The site considered here sets two chemical demands at once. Greasy side chains, several of them aromatic, lie among acidic ones, with a loop rich in glycine and proline alongside. A binder has to cover the grease without burying charges that have no partner, and it has to satisfy the polar groups of the backbone too.

The target was an IPT/TIG domain-containing protein from Amycolatopsis, and the sequence shown may be only one domain of it. The binder was a 63-residue miniprotein with several strands and a helix near its C-terminal end. All structures and all verdicts on binding were computed from modelled interfaces, not measured. The starting design had no trustworthy modelled placement on the target, so its contacts could not be read.

Target sequence: MRKPLSAALTTVAVLGLPACAAPAPPPPAPPVPPAPPPPAVERPVRVTVSGAGAVFRVRGEVFGDTGPIDMPPAGTDSAAFSTPKSPDQLVLRVEVWPGPDGTGDCAITVADQPVVQARAAPDSPTALCDLHGA

Starting binder: QREVPINEPVPDAFGPNAYVLKATYLDNGRALVDYLLDGEPRVVEMDESLFERLIKRARERAQ

This is the structural model for those sequences.
Amino acid sequence: MRKPLSAALTTVAVLGLPACAAPAPPPPAPPVPPAPPPPAVERPVRVTVSGAGAVFRVRGEVFGDTGPIDMPPAGTDSAAFSTPKSPDQLVLRVEVWPGPDGTGDCAITVADQPVVQARAAPDSPTALCDLHGA
Amino acid sequence: QREVPINEPVPDAFGPNAYVLKATYLDNGRALVDYLLDGEPRVVEMDESLFERLIKRARERAQ
């Protein structure tokens, strides 16, 4: 009673495939896969913030979301990165909440060209430098 | 200049899937931060005090 009974599990009847499986000759060798694209041209992007005792937050691009960061004692800070994106494709937002003297500034430059600058004022109490992809 | 291996995720500072490989502290108070974003190598330059605060915050949040 130890004989395997299940040797016939293979169903080989693939019916319903009528066959014009006539073999064409093999096609010519497939084209060589496309070459990888050339490296994209990259542009430097710089974020600057300033304001004694201010707080700043950077969102987007390489920064993700920093959350609030206290301005260092020097009263200014900056970061830079490179990107193949054009300025209208950048998604980058810098906010500066001024400190006790009411000063707070930000700027974003792309390829050494200022693309947005902002300064806190009494009627606009946060400096906001905002770029978004449309 | 001084290279310091980091080898830590920092998802709230360098992008959602960022993994910081190393920081190179320059003699001018700046740091070059080498990281992977979605497996792609990237570099950002920032004040070293900014980098130190971001990495410290990431380490604290990982607790």
């Amino acid at each position: 009673m130890r004989k395997p009974l299940s040797a016939a599990l293979t169903t080989v009847a693939v019916l319903g495939l009528p066959a014009c499986a006539a073999p064409a000759p093999p096609p010519p060798a497939p084209p060589v896969p496309p070459a990888p694209p050339p490296p994209a041209v990259e542009r430097p992007v710089r974020v600057t913030v300033s304001g004694a005792g201010a707080v700043f937050r950077v969102r987007g691009e390489v920064f993700g979301d920093t959350g609030p960061i206290d301005m260092p004692p020097a009263g200014t800070d900056s970061a830079a990165f490179s990107t193949p994106k054009s300025p209208d494709q950048l998604v980058l937002r810098v906010e500066v909440w001024p400190g006790p003297d009411g000063t707070g500034d930000c700027a974003i430059t792309v390829a050494d060209q200022p693309v947005v600058q902002a300064r806190a004022a009494p009627d606009s109490p946060t400096a906001l430098c905002d770029l978004h992809g449309a | 200049q001084r290279e310091v291996p980091i080898n830590e995720p920092v998802p709230d500072a360098f992008g959602p899937n960022a993994y910081v490989l190393k920081a190179t502290y320059l003699d001018n108070g700046r740091a070059l931060v080498d990281y992977l974003l979605d497996g792609e190598p990237r570099v950002v330059e920032m004040d070293e005090s900014l980098f130190e605060r971001l990495i410290k915050r990431a380490r604290e949040r990982a607790q």

## Trial 1: Leu54Gly

The first swap was Leu54Gly, on the binder's helix. Leucine is a greasy, helix-friendly residue, but with no reliable placement, what it touched was unknown.

Leu54Gly likely disfavored complex formation, by a plain margin in the prediction, and the working design stayed as it was. The glycine version had no reliable placement either. A likely reason is that glycine removes the whole greasy side chain and also loosens a helix.

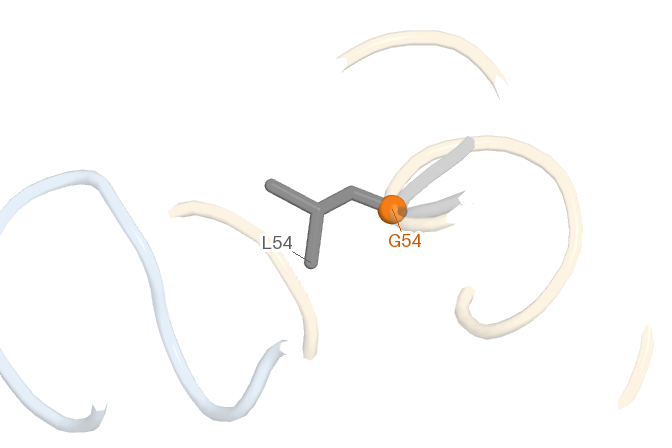
Close-up of Leu54Gly, with the old side chain in gray and the new residue in orange; target residues would be blue, but none is close enough to be drawn. Throughout, dashed lines are the polar contacts of just the one model drawn; the text goes by what most predictions agree on, which may be fewer bonds.

## Trial 2: Arg42Lys and Arg57Gln

Two swaps came together: Arg42Lys on a strand and Arg57Gln on the helix. Neither arginine had contacts that could be read.

Introduced into this binder, the pair was predicted to be a neutral change for binding, and it was not carried forward. No contacts emerged for the new residues. Lysine keeps the positive charge and glutamine keeps a polar chain, which may be why little changed, though the pair cannot tell us what either swap did alone.

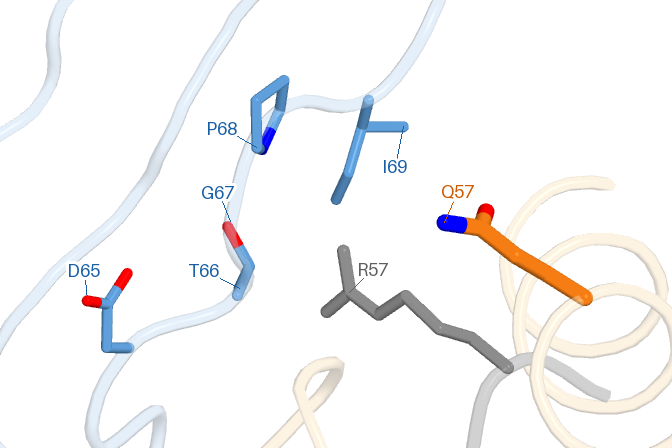
Close-up of Arg57Gln with target residues Asp65, Thr66, Gly67, Pro68 and Ile69.

## Trial 3: Arg57Phe

Position 57 on the binder's helix came up again, this time alone, as Arg57Phe. The arginine's contacts were still unknown.

The computed comment on Arg57Phe was that it seemed to hurt binding, plainly though not drastically. The starting binder remained the working design. Phenylalanine's contacts could not be read, but it trades a long, charged, polar chain for a greasy ring, and the loss of that polar character is the likely problem.

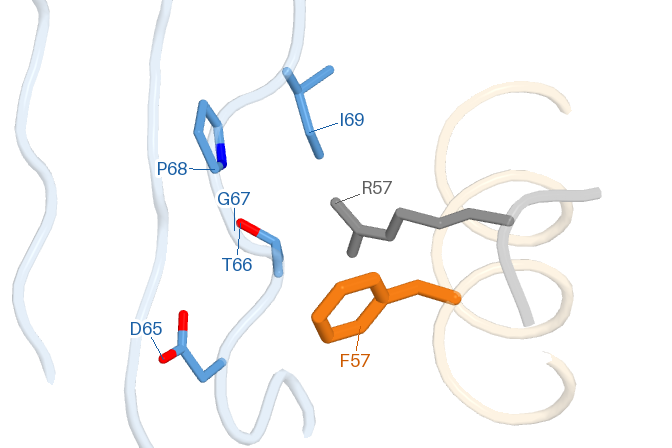
Close-up of Arg57Phe with target residues Asp65, Thr66, Gly67, Pro68 and Ile69.

## Trial 4: Leu50Met

Next was Leu50Met, one helical turn before position 54. Here too the model gave no dependable contacts for the leucine.

Predicted binding after Leu50Met was about the same, and the working design kept its leucine. Methionine's contacts were equally unclear. Both side chains are greasy and similar in size, which probably explains the even result.

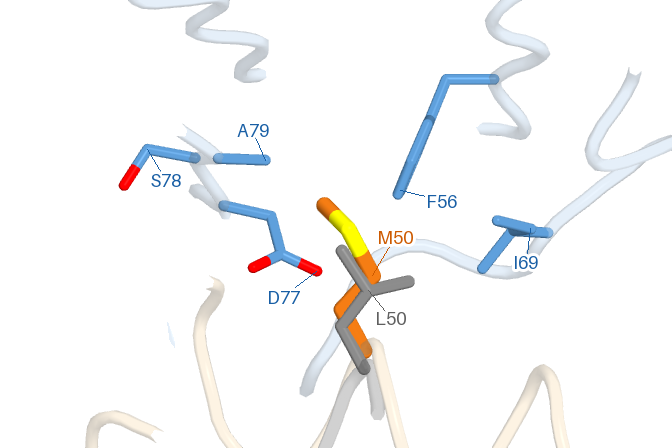
Close-up of Leu50Met with target residues Phe56, Ile69, Asp77, Ser78 and Ala79.

## Trial 5: Asp47Glu

The swap was Asp47Glu, at the end of a binder strand just before the helix. What the aspartate did at the interface could not be said.

What happened to predicted binding with Asp47Glu was that it roughly stayed put. The working design was left alone. No contacts could be assigned to the glutamate, but the acid group was kept and the chain grew by only one carbon, so a small effect is unsurprising.

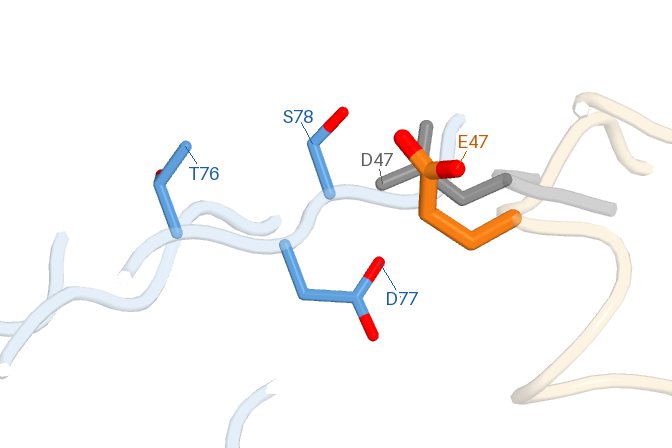
Close-up of Asp47Glu with target residues Thr76, Asp77 and Ser78.

## Trial 6: Glu45Asp and Met46Arg

Two neighbors on the same binder strand changed together: Glu45Asp, which shortens an acid, and Met46Arg, which turns a greasy chain into a charged one. The old pair had no contacts that could be trusted.

Due to the two swaps, the interaction was expected to be undermined, by a plain margin, and neither was kept. The new residues had no readable contacts. Met46Arg is the larger chemical change and so the likelier source of harm, but nothing here separates the two.

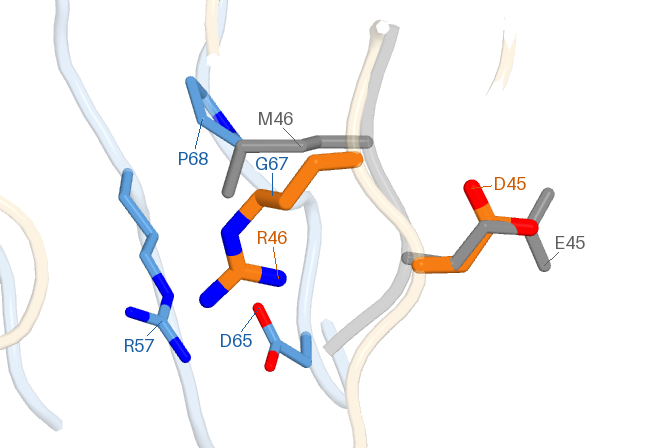
Close-up of Met46Arg and Glu45Asp with target residues Arg57, Asp65, Gly67 and Pro68.

## Trial 7: Leu50Ala

Position 50 on the helix returned as Leu50Ala, with the leucine's contacts still unresolved.

By the computed verdict, Leu50Ala likely disfavored complex formation, again plainly, so the leucine stayed. The alanine gave no readable contacts. Methionine had been tolerated here and alanine was not, which suggests that the position needs greasy bulk.

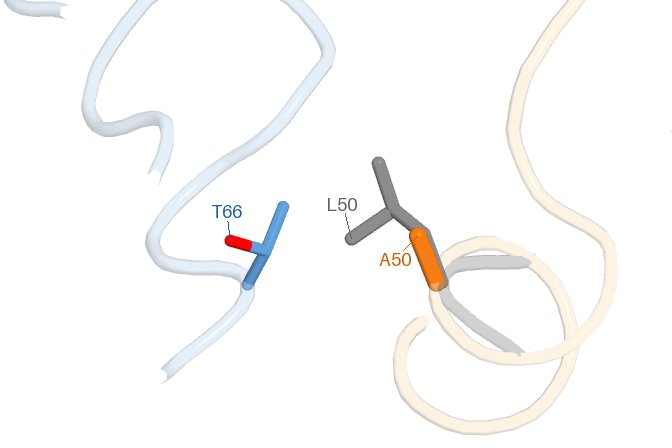
Close-up of Leu50Ala with target residue Thr66.

## Trial 8: Ala13Val

The swap was Ala13Val, on a strand near the binder's N-terminal end. Alanine's contacts at this position were unknown.

Introduced into this binder, Ala13Val was modelled as a neutral change for binding, and it was not carried forward. The valine did come within reach of the target's Phe63, Gly64, Asp65 and Thr66, but only lightly. Two extra methyl groups probably added too little contact to matter.

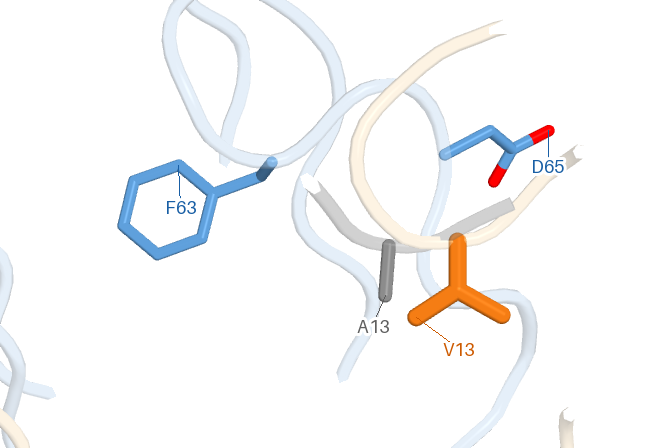
Close-up of Ala13Val with target residues Phe63 and Asp65.

## Trial 9: Gly15Gln

Two residues further along the same strand came Gly15Gln. Glycine has no side chain to offer, and its backbone contacts could not be read.

The prediction attached to Gly15Gln was that it seemed to help binding, and by a large margin. It was carried forward, so the working design now had Gln15. The glutamine's side chain hydrogen-bonded to the backbone of the target's Glu61 and Phe63 and lay against both residues, while its own backbone paired with that of Val62. A polar side chain able to satisfy exposed backbone groups is the likely gain.

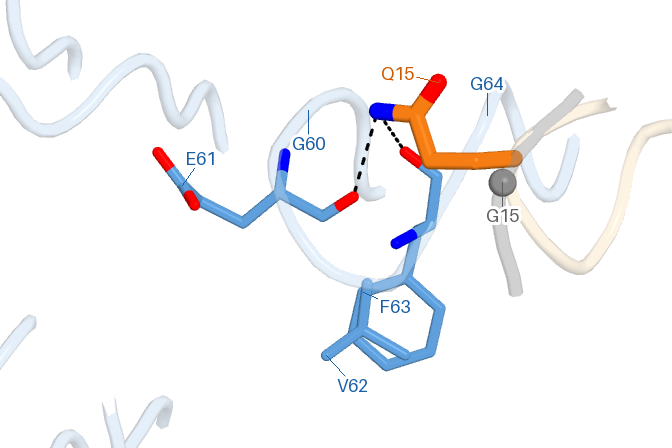
Close-up of Gly15Gln with target residues Gly60, Glu61, Val62, Phe63 and Gly64.

## Trial 10: Asn28Glu

The swap was Asn28Glu, in a binder loop. In the working design Asn28 had no lasting contact with the target.

Predicted binding after Asn28Glu was far weaker, and the asparagine stayed. The model also lost its dependable placement, so there were no new contacts to read. The old contacts do not explain so large a drop. The added negative charge may be unwelcome opposite a target patch that carries several acids, but that is only a possibility.

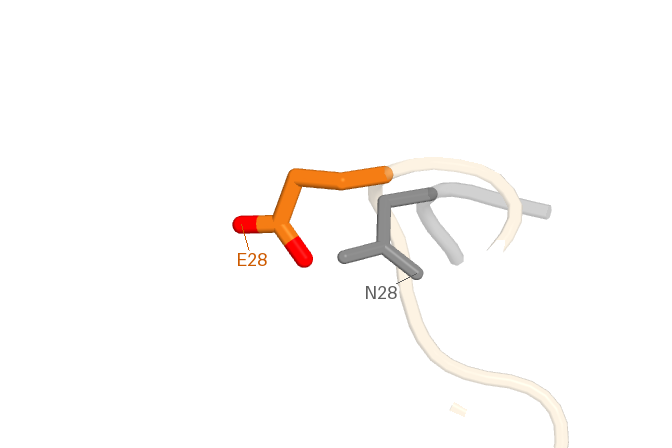
Close-up of Asn28Glu, with no target residue close enough to be drawn.

## Trial 11: Phe14Thr

Phe14Thr fell on the strand between Ala13 and Gln15. The phenylalanine ring had been resting against the target's Val62.

What happened to predicted binding with Phe14Thr was that it went down, and far down. The working design kept its phenylalanine. With threonine, no reliable placement remained. Threonine is small and partly polar, so the likely loss is the greasy surface that had covered the valine.

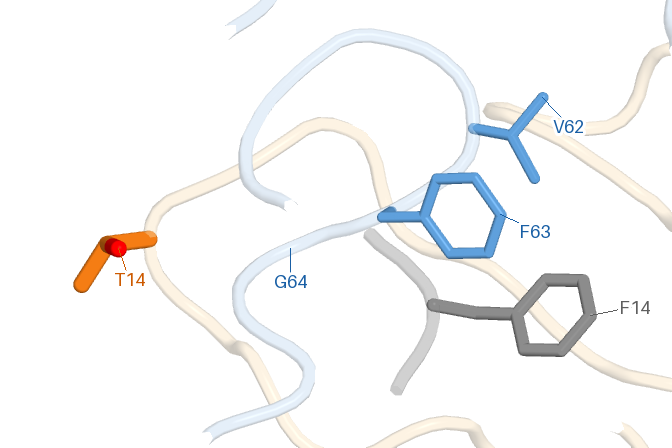
Close-up of Phe14Thr with target residues Val62, Phe63 and Gly64.

## Trial 12: Arg30Met

The swap was Arg30Met, on another binder strand. The arginine's side chain had been hydrogen-bonding to the target's Ser78, both to its backbone and to its side chain.

Due to Arg30Met, the interaction was predicted to be reinforced, by a plain margin, and methionine joined Gln15 in the working design. Methionine itself only grazed Ser78. Elsewhere, the binder's Asp47 now hydrogen-bonded to Ser78 through both backbone and side chain, and Leu50 settled against Ile69. Some contacts were lost: Gln15 let go of Phe63, and Asp12 no longer paired with Asp65 through the backbone. One reading is that removing the arginine let Asp47 take over the serine.

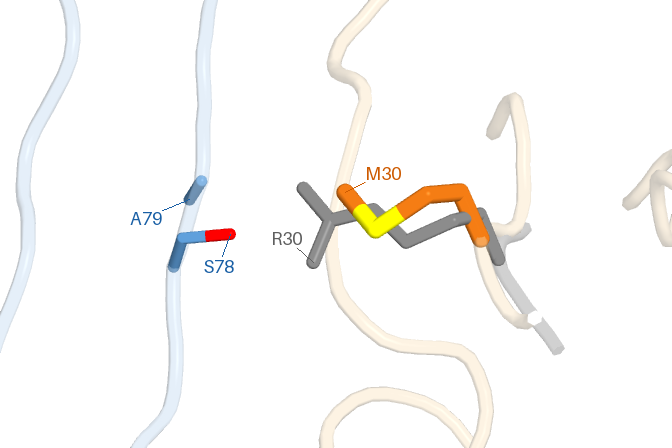
Close-up of Arg30Met with target residues Ser78 and Ala79.

## Trial 13: Asp12Asn and Ala13Phe

Two adjacent swaps came together near the start of the strand that carries Phe14 and Gln15: Asp12Asn and Ala13Phe. Asp12 had lightly touched the target's Asp65 and Thr66, and Ala13 had brushed Val62, Phe63, Asp65 and Thr66.

Together, Asp12Asn and Ala13Phe likely favored complex formation, a plain gain in the model, and both were carried forward. Yet neither new residue held a lasting contact. The changes appeared next door. Phe14 moved from Val62 to Phe63 and Thr66, and the backbone of Gln15 now paired with Asp65 instead of Val62. Val44 also lost its contact with Phe81. The gain may come from this resettling of the strand, but the contacts do not prove it, nor do they show which swap mattered.

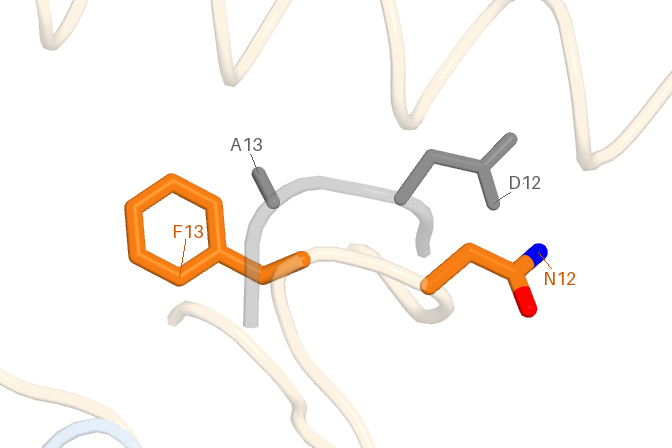
Close-up of Ala13Phe and Asp12Asn, with no target residue close enough to be drawn.

## Trial 14: Leu50Ala

Leu50Ala was tried again, now on the improved binder. This time the leucine's role was visible: it lay against the target's Asp77.

Introduced into this binder, Leu50Ala was predicted to be a setback for binding, and a large one, so Leu50 stayed. The alanine version lost its dependable placement. As before, the likely cause is missing bulk, since alanine is too short to fill the space a leucine fills.

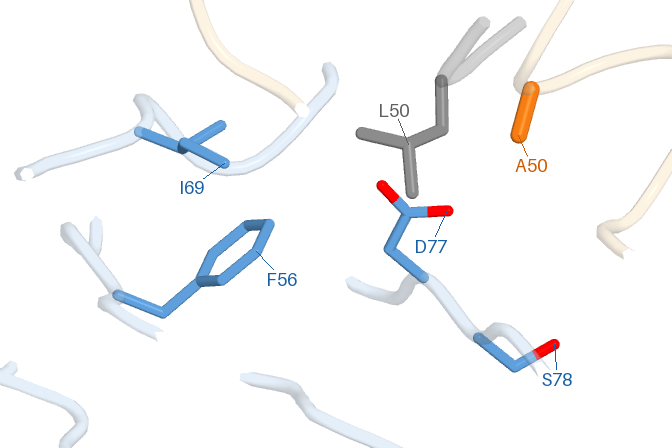
Close-up of Leu50Ala with target residues Phe56, Ile69, Asp77 and Ser78.

## Trial 15: Asp47Tyr

The swap was Asp47Tyr. Asp47 was busy: it hydrogen-bonded to the target's Ser78 through backbone and side chain and lay against it, although its negative charge sat close to that of Asp77.

The computed comment on Asp47Tyr was that it seemed to hurt binding badly, and the aspartate was kept. Tyrosine held the backbone pairing with Ser78 and spread over Thr76, Asp77 and Ser78, but the side-chain hydrogen bonds were gone. So were the Gln15 pairing with Asp65 and Leu37's contact with Gly64. Losing the small acid's bonds to the serine probably cost more than the ring's added surface returned, even with the like charges relieved.

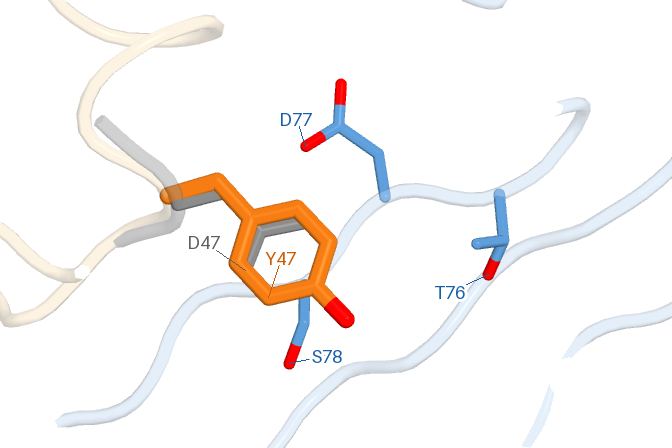
Close-up of Asp47Tyr with target residues Thr76, Asp77 and Ser78.

## Trial 16: Leu54Ile

Position 54 on the helix came back as Leu54Ile. Leu54 had been nestled against the target's Ile69.

Predicted binding after Leu54Ile was far weaker, and the leucine stayed. Isoleucine only skimmed Ile69. Leu50 reached Phe56 instead, but Gln15's backbone pairing with Asp65, Leu37's contact with Gly64 and Arg42's with Val62 all disappeared. Isoleucine is as greasy as leucine but branches closer to the backbone, so shape, not greasiness, is the likely issue.

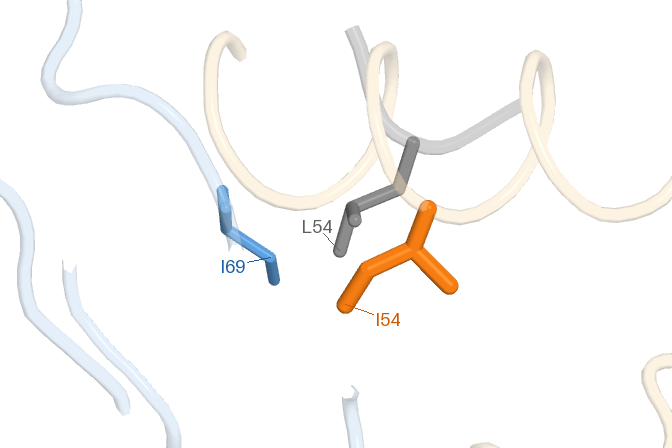
Close-up of Leu54Ile with target residue Ile69.

## Trial 17: Val44Ser and Arg53Ile

Two swaps came together: Val44Ser on a strand and Arg53Ile on the helix. Val44 had covered the target's Val62 and Phe63. Arg53 had formed a salt bridge with Asp77, hydrogen-bonded to the backbone of Asp70 and lain against Pro72.

What happened to predicted binding with this pair was that it fell, by a large margin, and neither swap was kept. Ser44 hydrogen-bonded to the backbone of Ala80, and Ile53 moved onto Ile69. An uncharged isoleucine cannot replace a salt bridge, and serine offers little grease, so both may have contributed. The trial does not divide the blame.

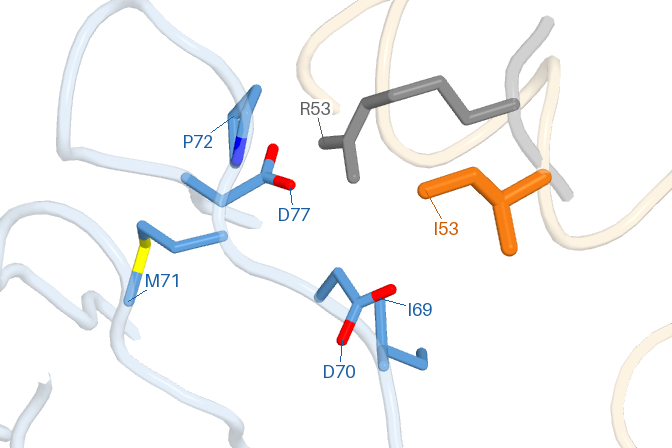
Close-up of Arg53Ile with target residues Ile69, Asp70, Met71, Pro72 and Asp77.

## Trial 18: Leu37Val and Arg57Asn

Another pair followed: Leu37Val on a strand and Arg57Asn on the helix. Leu37 had rested on the target's Gly64, and Arg57's side chain had hydrogen-bonded to the backbone of Thr66 and Pro68.

Due to the two swaps, the interaction was expected to be severely undermined, and the working design stood. Neither Val37 nor Asn57 kept a lasting contact. A salt bridge between the binder's Glu45 and the target's Arg46 appeared but evidently did not compensate. Both new side chains are shorter, so lost reach is the likely reason, with the share of each unknown.

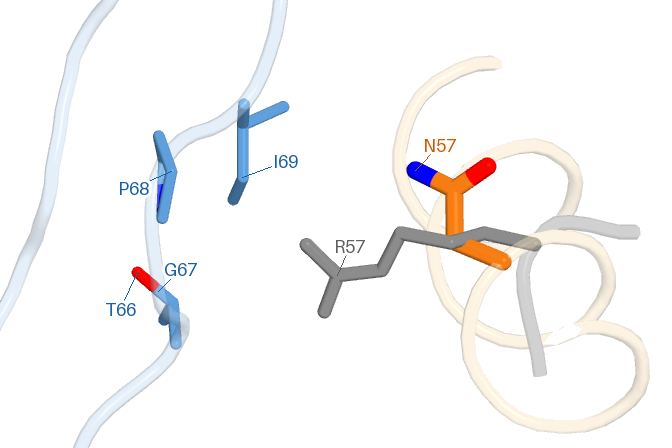
Close-up of Arg57Asn with target residues Thr66, Gly67, Pro68 and Ile69.

## What this site asks of a binder

The best design overall was the one left standing after Trial 13, carrying Asp12Asn, Ala13Phe, Gly15Gln and Arg30Met. It was predicted to bind far better than the starting binder, with a confidently modelled interface.

Final binder: QREVPINEPVPNFFQPNAYVLKATYLDNGMALVDYLLDGEPRVVEMDESLFERLIKRARERAQ

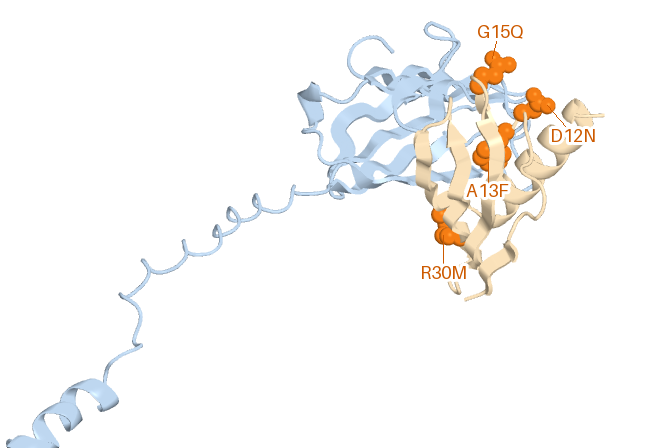
The whole final complex, with the target in pale blue, the binder in pale orange, and the side chains that differ from the start as orange spheres.

The predictions favor a binder that meets this target with two surfaces. On the first strand, position 14 wants a greasy aromatic against Phe63 and Thr66, and threonine was a poor stand-in. Position 15 favored glutamine strongly over glycine. Phenylalanine at 13 came with a gain, but only alongside Asn12, and valine there did nothing.

Where strand meets helix, position 47 wants a small acid to hold Ser78. Glutamate was tolerated in the starting binder, while tyrosine was costly later. Position 30 did better with methionine than with arginine, even at the price of hydrogen bonds.

On the helix, position 50 needs greasy bulk: alanine failed twice and methionine passed once. Position 54 appears to want leucine itself, as both glycine and isoleucine lost ground. Arg53 pairs with Asp77, and Arg57 reaches the loop backbone at Thr66 and Pro68. Phenylalanine at 57 was harmful on its own, but the other evidence at 57, and all of it at 53, comes from paired swaps. The same doubt covers Val44 and Leu37, which seem to supply grease over Val62, Phe63 and Gly64.

What to avoid, then, is trimming the greasy contacts, giving up side chains that hold the target's backbone or its acids, and adding negative charge at position 28.